An isoleucine on one helix of our target, an HTH cro/C1-type domain-containing protein from Bacteroidota, sits at the centre of the site, with a nanobody's side chains gathered around it.

Target sequence: MSKIKYNRIKTVLTEADKKNSDLAKYMKVHVITVSNWCTNTNQPSIQDLFKIAKFVNKDVRQLLVSTRPNDKSEN

Starting nanobody: QVQLQESGGGLVQPGGSLTLSCAASGYTSSIIDSGWFRQAPGKENEGVAAINTKSGSTTYADSVKGRFTISRDNAKDTVYLRMNSLKPEDTAIYYCASQARPSGSGGRILYWGQGTQVTVSS

Predicted starting complex, target first:
């Protein structure tokens, strides 16, 4: 149940051809913090989402699993 | 479950002010942080301001620093965005968002409101 509402950060980083270490440097956090986001072991804050979205140049909604999947595909 | 309802949008002249409200209902005690996002015509959704419920720490987009202020009334479970010195570039649908952890075990859920239109035009 909670996995349906987890983040898509791993997917978006792969699409942008960026490594976990690249995001960690940008965010000024340890790479394990980014790894925990990518595995959905932990979730970023809204403040973190601002920075991640800017880093990958994406709409913040693309970083998260939507309860209405069609919203993302209609960009 | 958390429900969010934005209000306070409208038409305003350049240089004007508006205050947006986002009222939360449901399991509001589980809210960790809240924020405002906006989507201008033809553009991607962008973060505007965020506030942490416990620490009160705030973050602003560079484009709004010094003009916008986010605040929270804990008693009313309501988040505000005071917008001053509005510019035509601020025209957008503004969305309230809140992140909550219902179980307390790390499964965070981001809830969105339906949006409120802000139009800055003479």
């Amino acid at each position: 149940m909670s996995k349906i509402k987890y983040n898509r950060i791993k997917t978006v980083l792969t699409e942008a051809d960026k490594k976990n270490s690249d995001l960690a440097k940008y965010m000024k956090v340890h790479v394990i913090t980014v790894s925990n986001w990518c595995t959905n072991t932990n979730q970023p804050s809204i403040q973190d989402l601002f920075k991640i979205a800017k880093f990958v140049n994406k709409d913040v909604r693309q970083l998260l699993v939507s309860t209405r999947p069609n919203d993302k595909s209609e960009n | 479950q958390v429900q969010l309802q934005e209000s306070g949008g409208g038409l305003v002249q350049p240089g004007g002010s508006l205050t947006l409200s986002c009222a939360a209902s449901g399991y509001t005690s589980s809210i960790i942080d809240s924020g405002w996002f906006r989507q201008a015509p033809g553009k991607e959704n962008e973060g505007v301001a965020a506030i942490n419920t416990k620490s009160g720490s705030t973050t602003y987009a560079d484009s709004v620093k010094g003009r916008f202020t986010i605040s929270r009334d804990n008693a009313k479970d309501t988040v505000y965005l005071r917008m001053n010195s509005l510019k035509p570039e601020d025209t957008a649908i503004y969305y309230c968002a809140s992140q909550a952890r219902p179980s307390g075990s790390g499964g965070r859920i981001l809830y969105w409101g339906q949006g409120t239109q802000v139009t800055v035009s003479s």

All structures and binding effects here are computed predictions, not measurements. Numbering runs sequentially along each chain rather than following an antibody scheme.

That isoleucine is target I46, and binder D33, F37, A50, Q99 and L110 all touch it. Nearby, the binder's framework meets target F50, D59, V60 and R61. Each mutant is built on, and compared with, the current lead, which at first is the starting nanobody.

## D33Q and S34D

Q: What is the expected binding outcome of D33Q with S34D in CDR1?

A: Probably diminished binding, so we drop both. Binder D33 hydrogen-bonds to the backbone of target I46, while S34 only grazes that residue. The mutant has no reliable placement. Disturbing that bond may be the cause, but either substitution could be responsible.

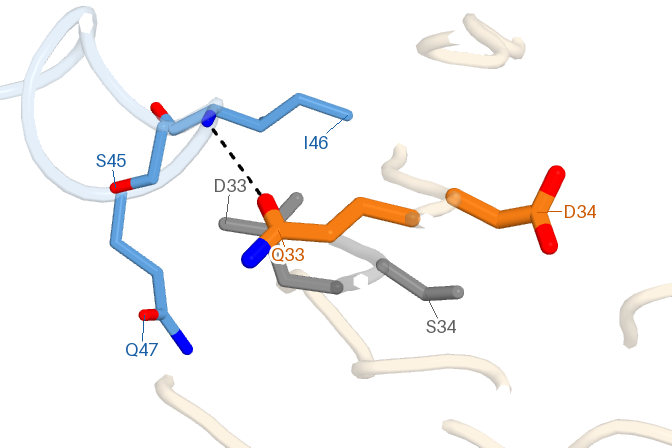
D33Q and S34D, with old side chains gray, new ones orange, and target S45, I46 and Q47 blue. In every panel, a dashed line is a polar contact in that particular model; the description keeps to bonds found in a majority of the models.

## S98Y and I109W

Q: Would S98Y with I109W in CDR3 hurt how this binder sticks to the target?

A: Yes, it's predicted to hurt badly. Binder S98 skims target I46, and I109 has no steady partner. With both enlarged, the binding position becomes uncertain, perhaps because the rings lack room.

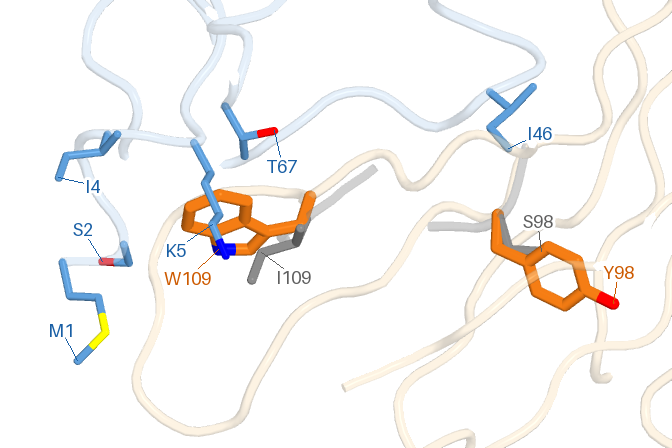
S98Y and I109W laid onto the earlier pose, near target I4, K5, I46 and T67.

## Q99N and L110A

Q: Is Q99N with L110A in CDR3 something I'd regret ordering, binding-wise?

A: Probably; predicted binding gets worse. Binder Q99 hydrogen-bonds to the backbone of target P44, and L110 rests against target I46 and L64. The mutant cannot be placed confidently. A shorter amide might miss that backbone, though the pair doesn't isolate this.

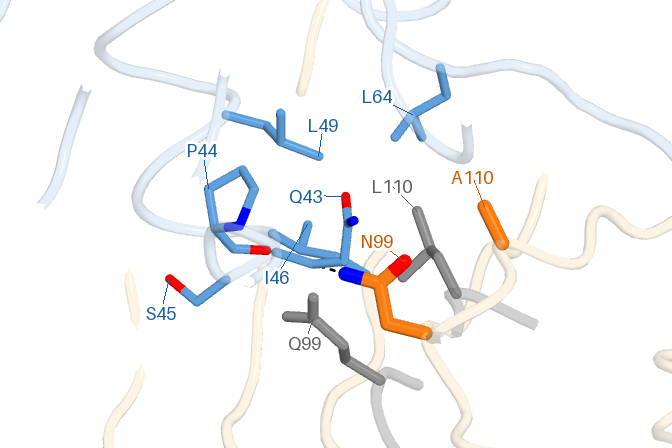
Q99N and L110A beside target P44, I46 and L64.

## G35F

Q: What should we expect from G35F in CDR1?

A: Probably much weaker binding. Binder G35 lies just within reach of target I46, and with phenylalanine no dependable complex emerges. Glycine likely leaves space that the interface needs.

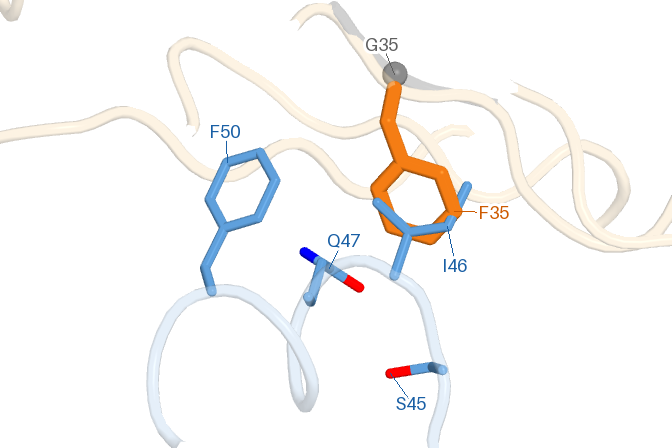
G35F laid onto the earlier pose, near target I46, Q47 and F50.

## T59S and R108I

Q: Would T59S in CDR2 with R108I in CDR3 hurt binding?

A: No, likely no real effect, and the current lead stays. Binder T59 hydrogen-bonds to target Q47, and R108 to the backbone of target Q43. The replacements keep touching those partners without the bonds, which therefore seem dispensable.

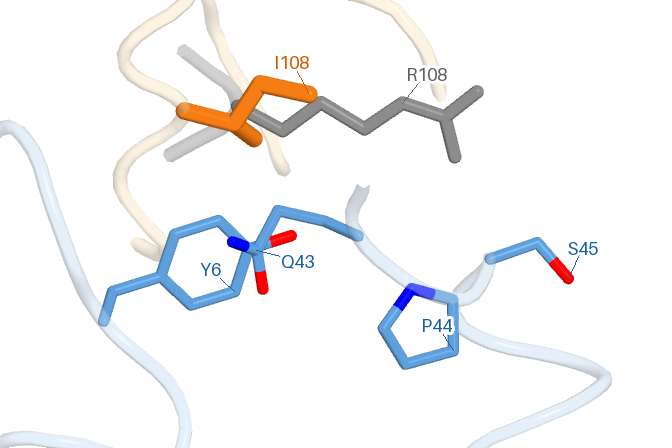
R108I beside target Y6, Q43 and P44.

## A50V

Q: Would I regret ordering A50V in CDR2?

A: Probably; modelled binding gets worse. Binder A50 nestles against target I46 and F50, whereas the valine mutant finds no convincing fit. The space appears too tight for a branched side chain.

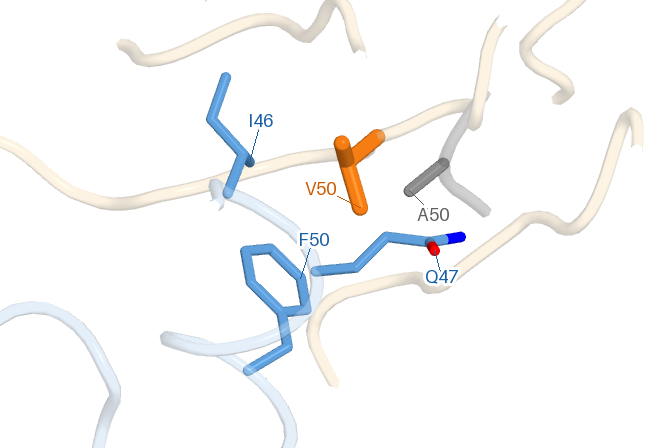
A50V beside target I46, Q47 and F50.

## A50W and G107I

Q: What is the expected outcome of A50W in CDR2 with G107I in CDR3?

A: Probably greatly diminished binding. Binder A50 meets target I46 and F50, and G107 brushes target Y6; the mutant's placement is unreliable. Crowding at position 50 would agree with the valine result, although G107I may contribute.

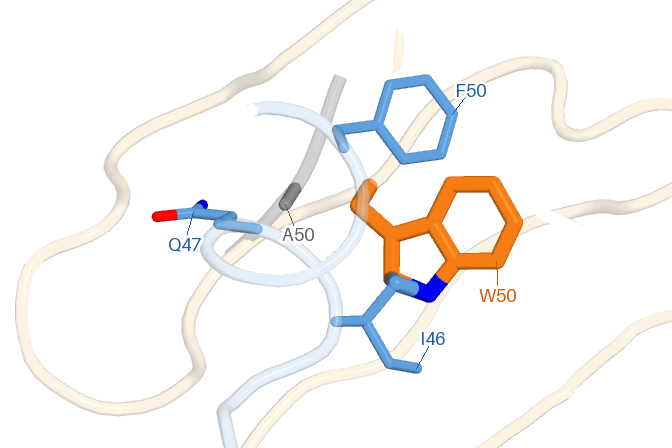
A50W beside target I46, Q47 and F50.

## R108L

Q: Would R108L in CDR3 hurt how the binder sticks?

A: No, likely no real effect, so arginine stays. Leucine still lies against target Q43 but cannot bond to its backbone. As with isoleucine, simple contact seems sufficient.

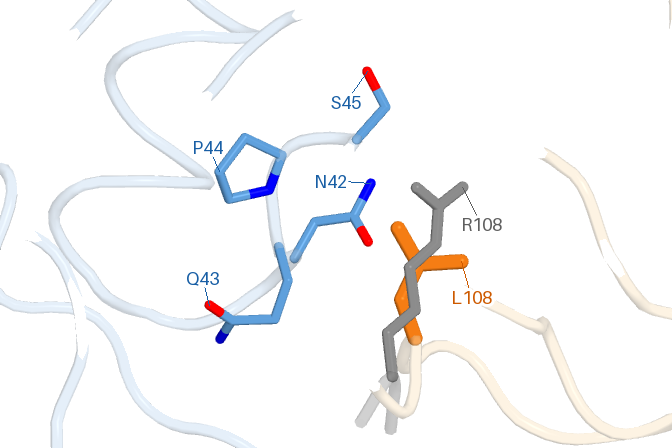
R108L beside target N42, Q43 and P44.

## G106T

Q: Is G106T in CDR3 something I'd regret ordering?

A: Not really; predicted binding is about the same, and we keep glycine. Neither residue makes steady contact with the target, which may explain the indifference.

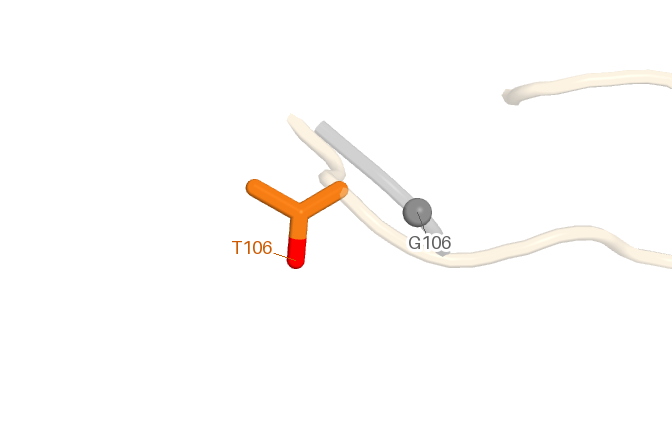
G106T, with the old binder laid onto the new pose and no target residue close enough to draw.

## A97L and P102H

Q: What is the expected binding outcome of A97L with P102H in CDR3?

A: Probably improved binding, and this becomes the current lead. Binder A97 hardly reaches target I46, whereas leucine settles against target F50. Position 102 has no steady contact before or after.

The binder also shifts: its F37 trades target I46 for R61, its N45 gains a hydrogen bond to target D59, and its E44 leaves that same like-charged aspartate. Better hydrophobic filling and less repulsion are plausible reasons, but neither substitution earns sole credit.

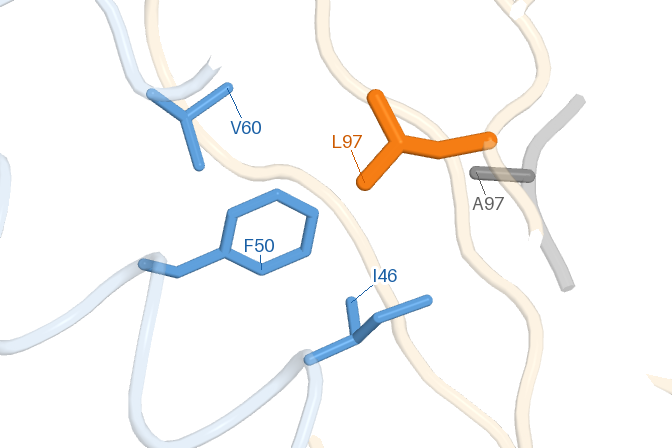
A97L beside target I46, F50 and V60.

## D33M and I109S

Q: Would D33M in CDR1 with I109S in CDR3 hurt binding?

A: Yes, it's predicted to hurt a great deal. Methionine's side chain cannot reproduce binder D33's bond to the target I46 backbone, and serine offers less surface than I109, which now leans on target T67. Either could explain why the mutant has no trustworthy placement.

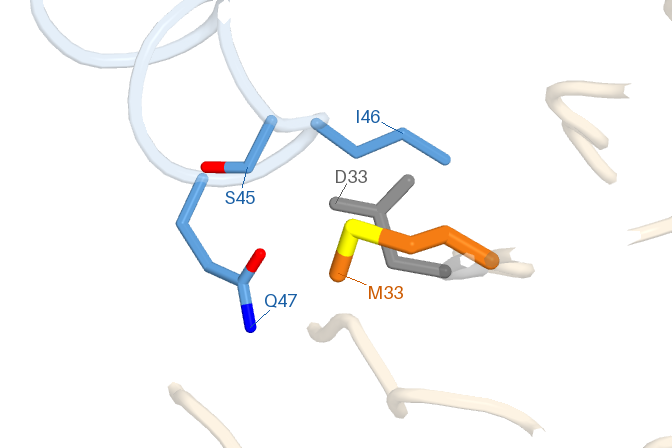
D33M beside target S45, I46 and Q47.

## S57H and L97D

Q: Would I regret ordering S57H in CDR2 with L97D in CDR3?

A: Probably; computed binding gets far worse. Binder S57 has no steady partner, while L97 touches target F50. The mutant's binding position is unresolved. Burying a charge beside a hydrophobic ring is the likelier problem, though S57H isn't cleared.

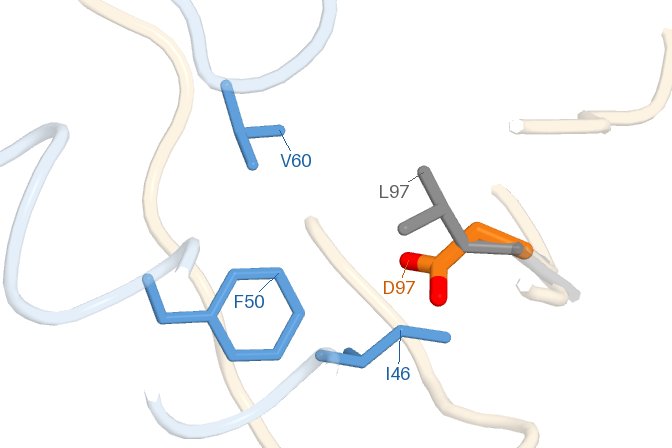
L97D laid onto the earlier pose, near target I46, F50 and V60.

## L110A

Q: What should we expect from L110A alone in CDR3?

A: Probably greatly improved binding, so it joins the current lead. Alanine keeps leucine's contact with target L64, and the gains appear in the framework: binder E44 reaches target N57, binder N45 bonds to the backbone of target V60, and binder Y95 meets target R61.

A smaller side chain may let the framework sit closer. This casts suspicion on Q99N in the earlier pair, although that mutant had a different background.

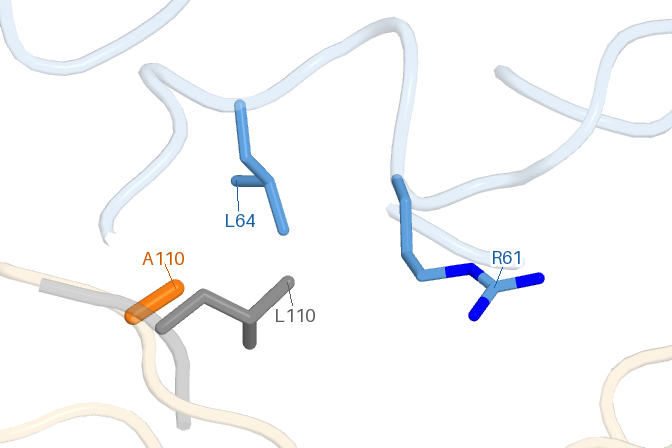
L110A beside target R61 and L64.

## Q99R and R108A

Q: Would Q99R with R108A in CDR3 hurt how the binder sticks?

A: No, it's predicted to help, actually, and both enter the current lead. Binder R99 retains glutamine's bond to the target P44 backbone and its contact with I46, while adding target S45. Binder A108 still touches target Q43 but gives up the bond that R108 by now makes to the P44 backbone. Arginine's reach at position 99 may suit this loop, though the two effects aren't separated.

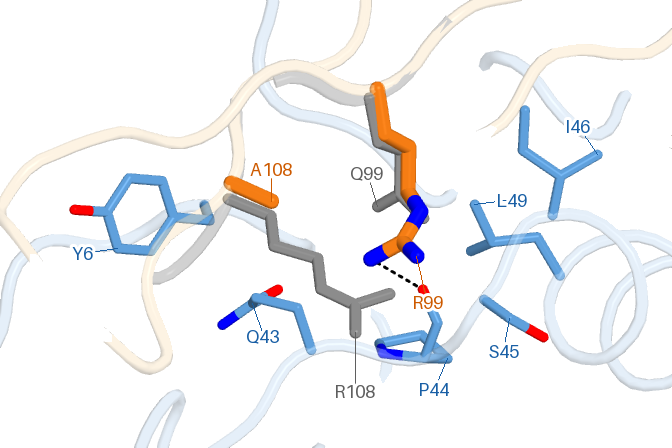
Q99R and R108A beside target Q43, P44, S45 and I46.

## L97W

Q: Is L97W in CDR3 something I'd regret ordering?

A: Probably; predicted binding falls sharply. Binder L97 now fits against both target I46 and F50, and tryptophan leaves no credible bound arrangement. Being hydrophobic is apparently not enough when the side chain is this large.

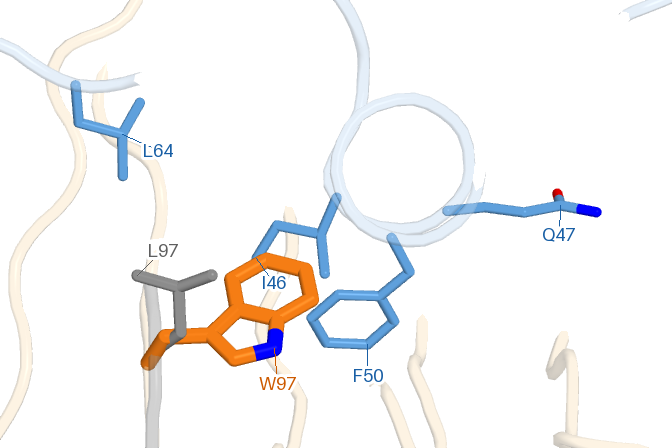
L97W laid onto the earlier pose, near target I46, F50 and L64.

## S103G

Q: What is the expected outcome of S103G in CDR3?

A: Probably unchanged binding, so serine stays. It only brushes target I4 and Y6, and glycine still brushes Y6. Little seems to depend on this side chain.

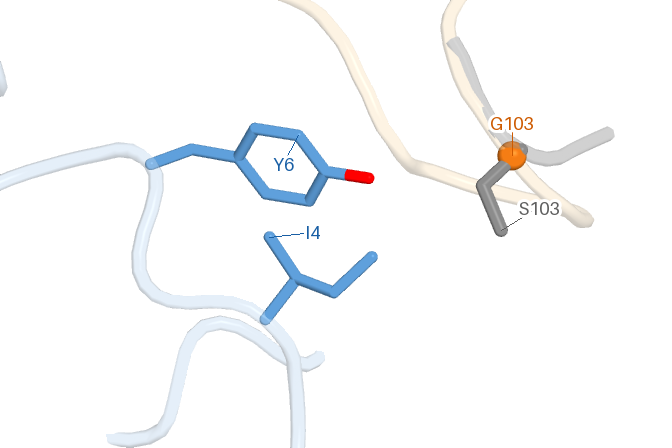
S103G beside target I4 and Y6.

## S98G

Q: Would S98G in CDR3 hurt binding?

A: No, likely no real effect, and the current lead stands. Serine and glycine both merely graze target I46, suggesting that the hydroxyl contributes little.

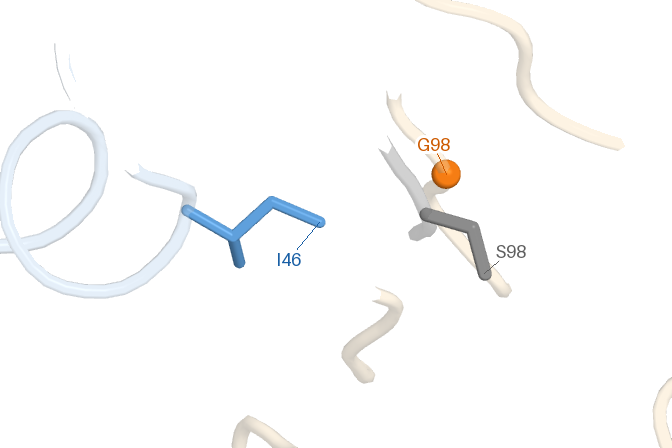
S98G beside target I46.

## G107F

Q: Would I regret ordering G107F in CDR3?

A: Probably; modelled binding gets far worse. Binder G107 lightly touches target Y6 and Q43. Phenylalanine presses against Y6, but binder H102 loses the hydrogen bond and contact it has by now formed with that tyrosine. The new ring seems to displace a more useful partner.

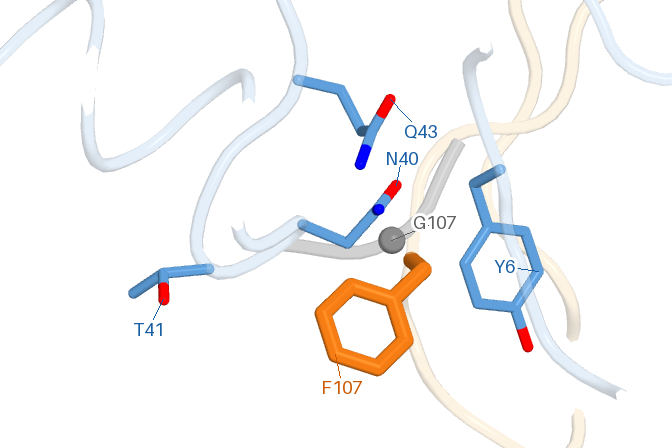
G107F beside target Y6, T41 and Q43.

## R99L and H102R

Q: What is the expected binding outcome of R99L with H102R in CDR3?

A: Probably greatly diminished binding. Binder L99 touches target S45, I46 and now L49, but loses the bond to the P44 backbone. Binder R102 touches target Y6 without histidine's hydrogen bond, and binder N45 loses its bond to the target V60 backbone. Extra hydrophobic contact apparently cannot replace these bonds, though we cannot divide the blame.

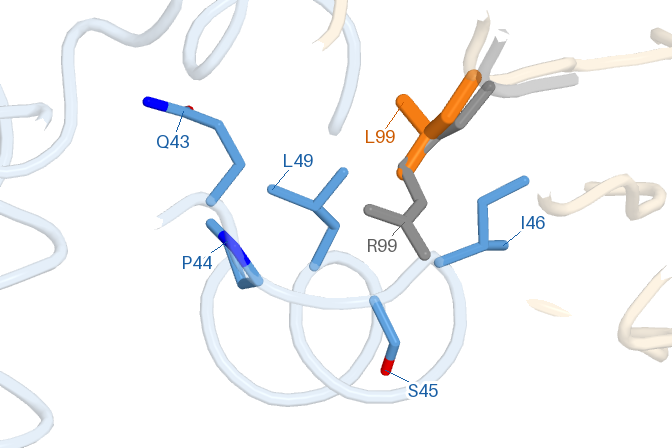
R99L beside target P44, S45, I46 and L49.

## What this target wants

The best design carries A97L, Q99R, P102H, R108A and L110A. It is predicted to bind far better than the start, with a confidently modelled interface.

Final sequence: QVQLQESGGGLVQPGGSLTLSCAASGYTSSIIDSGWFRQAPGKENEGVAAINTKSGSTTYADSVKGRFTISRDNAKDTVYLRMNSLKPEDTAIYYCLSRARHSGSGGAIAYWGQGTQVTVSS

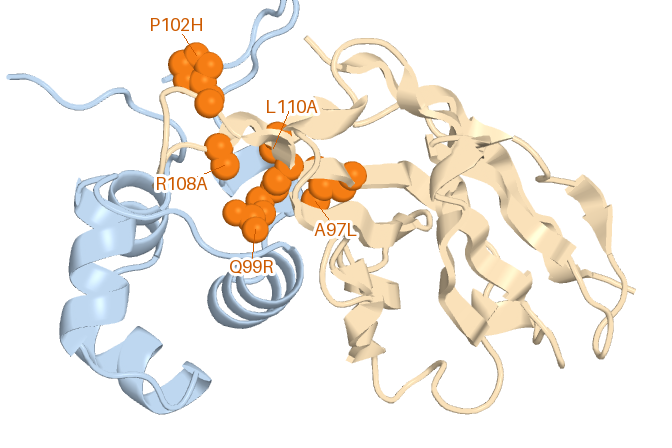
The final complex, with the target pale blue, the binder pale orange and side chains that differ from the start as orange spheres.

The predictions favor a closely fitted hydrophobic surface around target I46 and F50: leucine at binder position 97, with G35 and A50 left small. They also favor alanine at binder position 110 against target L64, which seems to let framework residues F37, E44, N45, Y95 and W112 lie along the target from N57 to R68.

Around that patch, they favor side chains that can form well-placed hydrogen bonds: binder D33, R99 and N45 to the backbones of target I46, P44 and V60 respectively, and binder H102 to target Y6. Much of this evidence comes from paired substitutions, so each bond's worth remains an inference. Bonds from binder positions 59 and 108 appear optional, and positions 98, 103 and 106 tolerate the small replacements tried.

The predictions argue against added bulk at binder positions 35, 50 and 107, against tryptophan and probably a negative charge at 97, and against trading the bonds at 33, 99 or 102 for contact alone.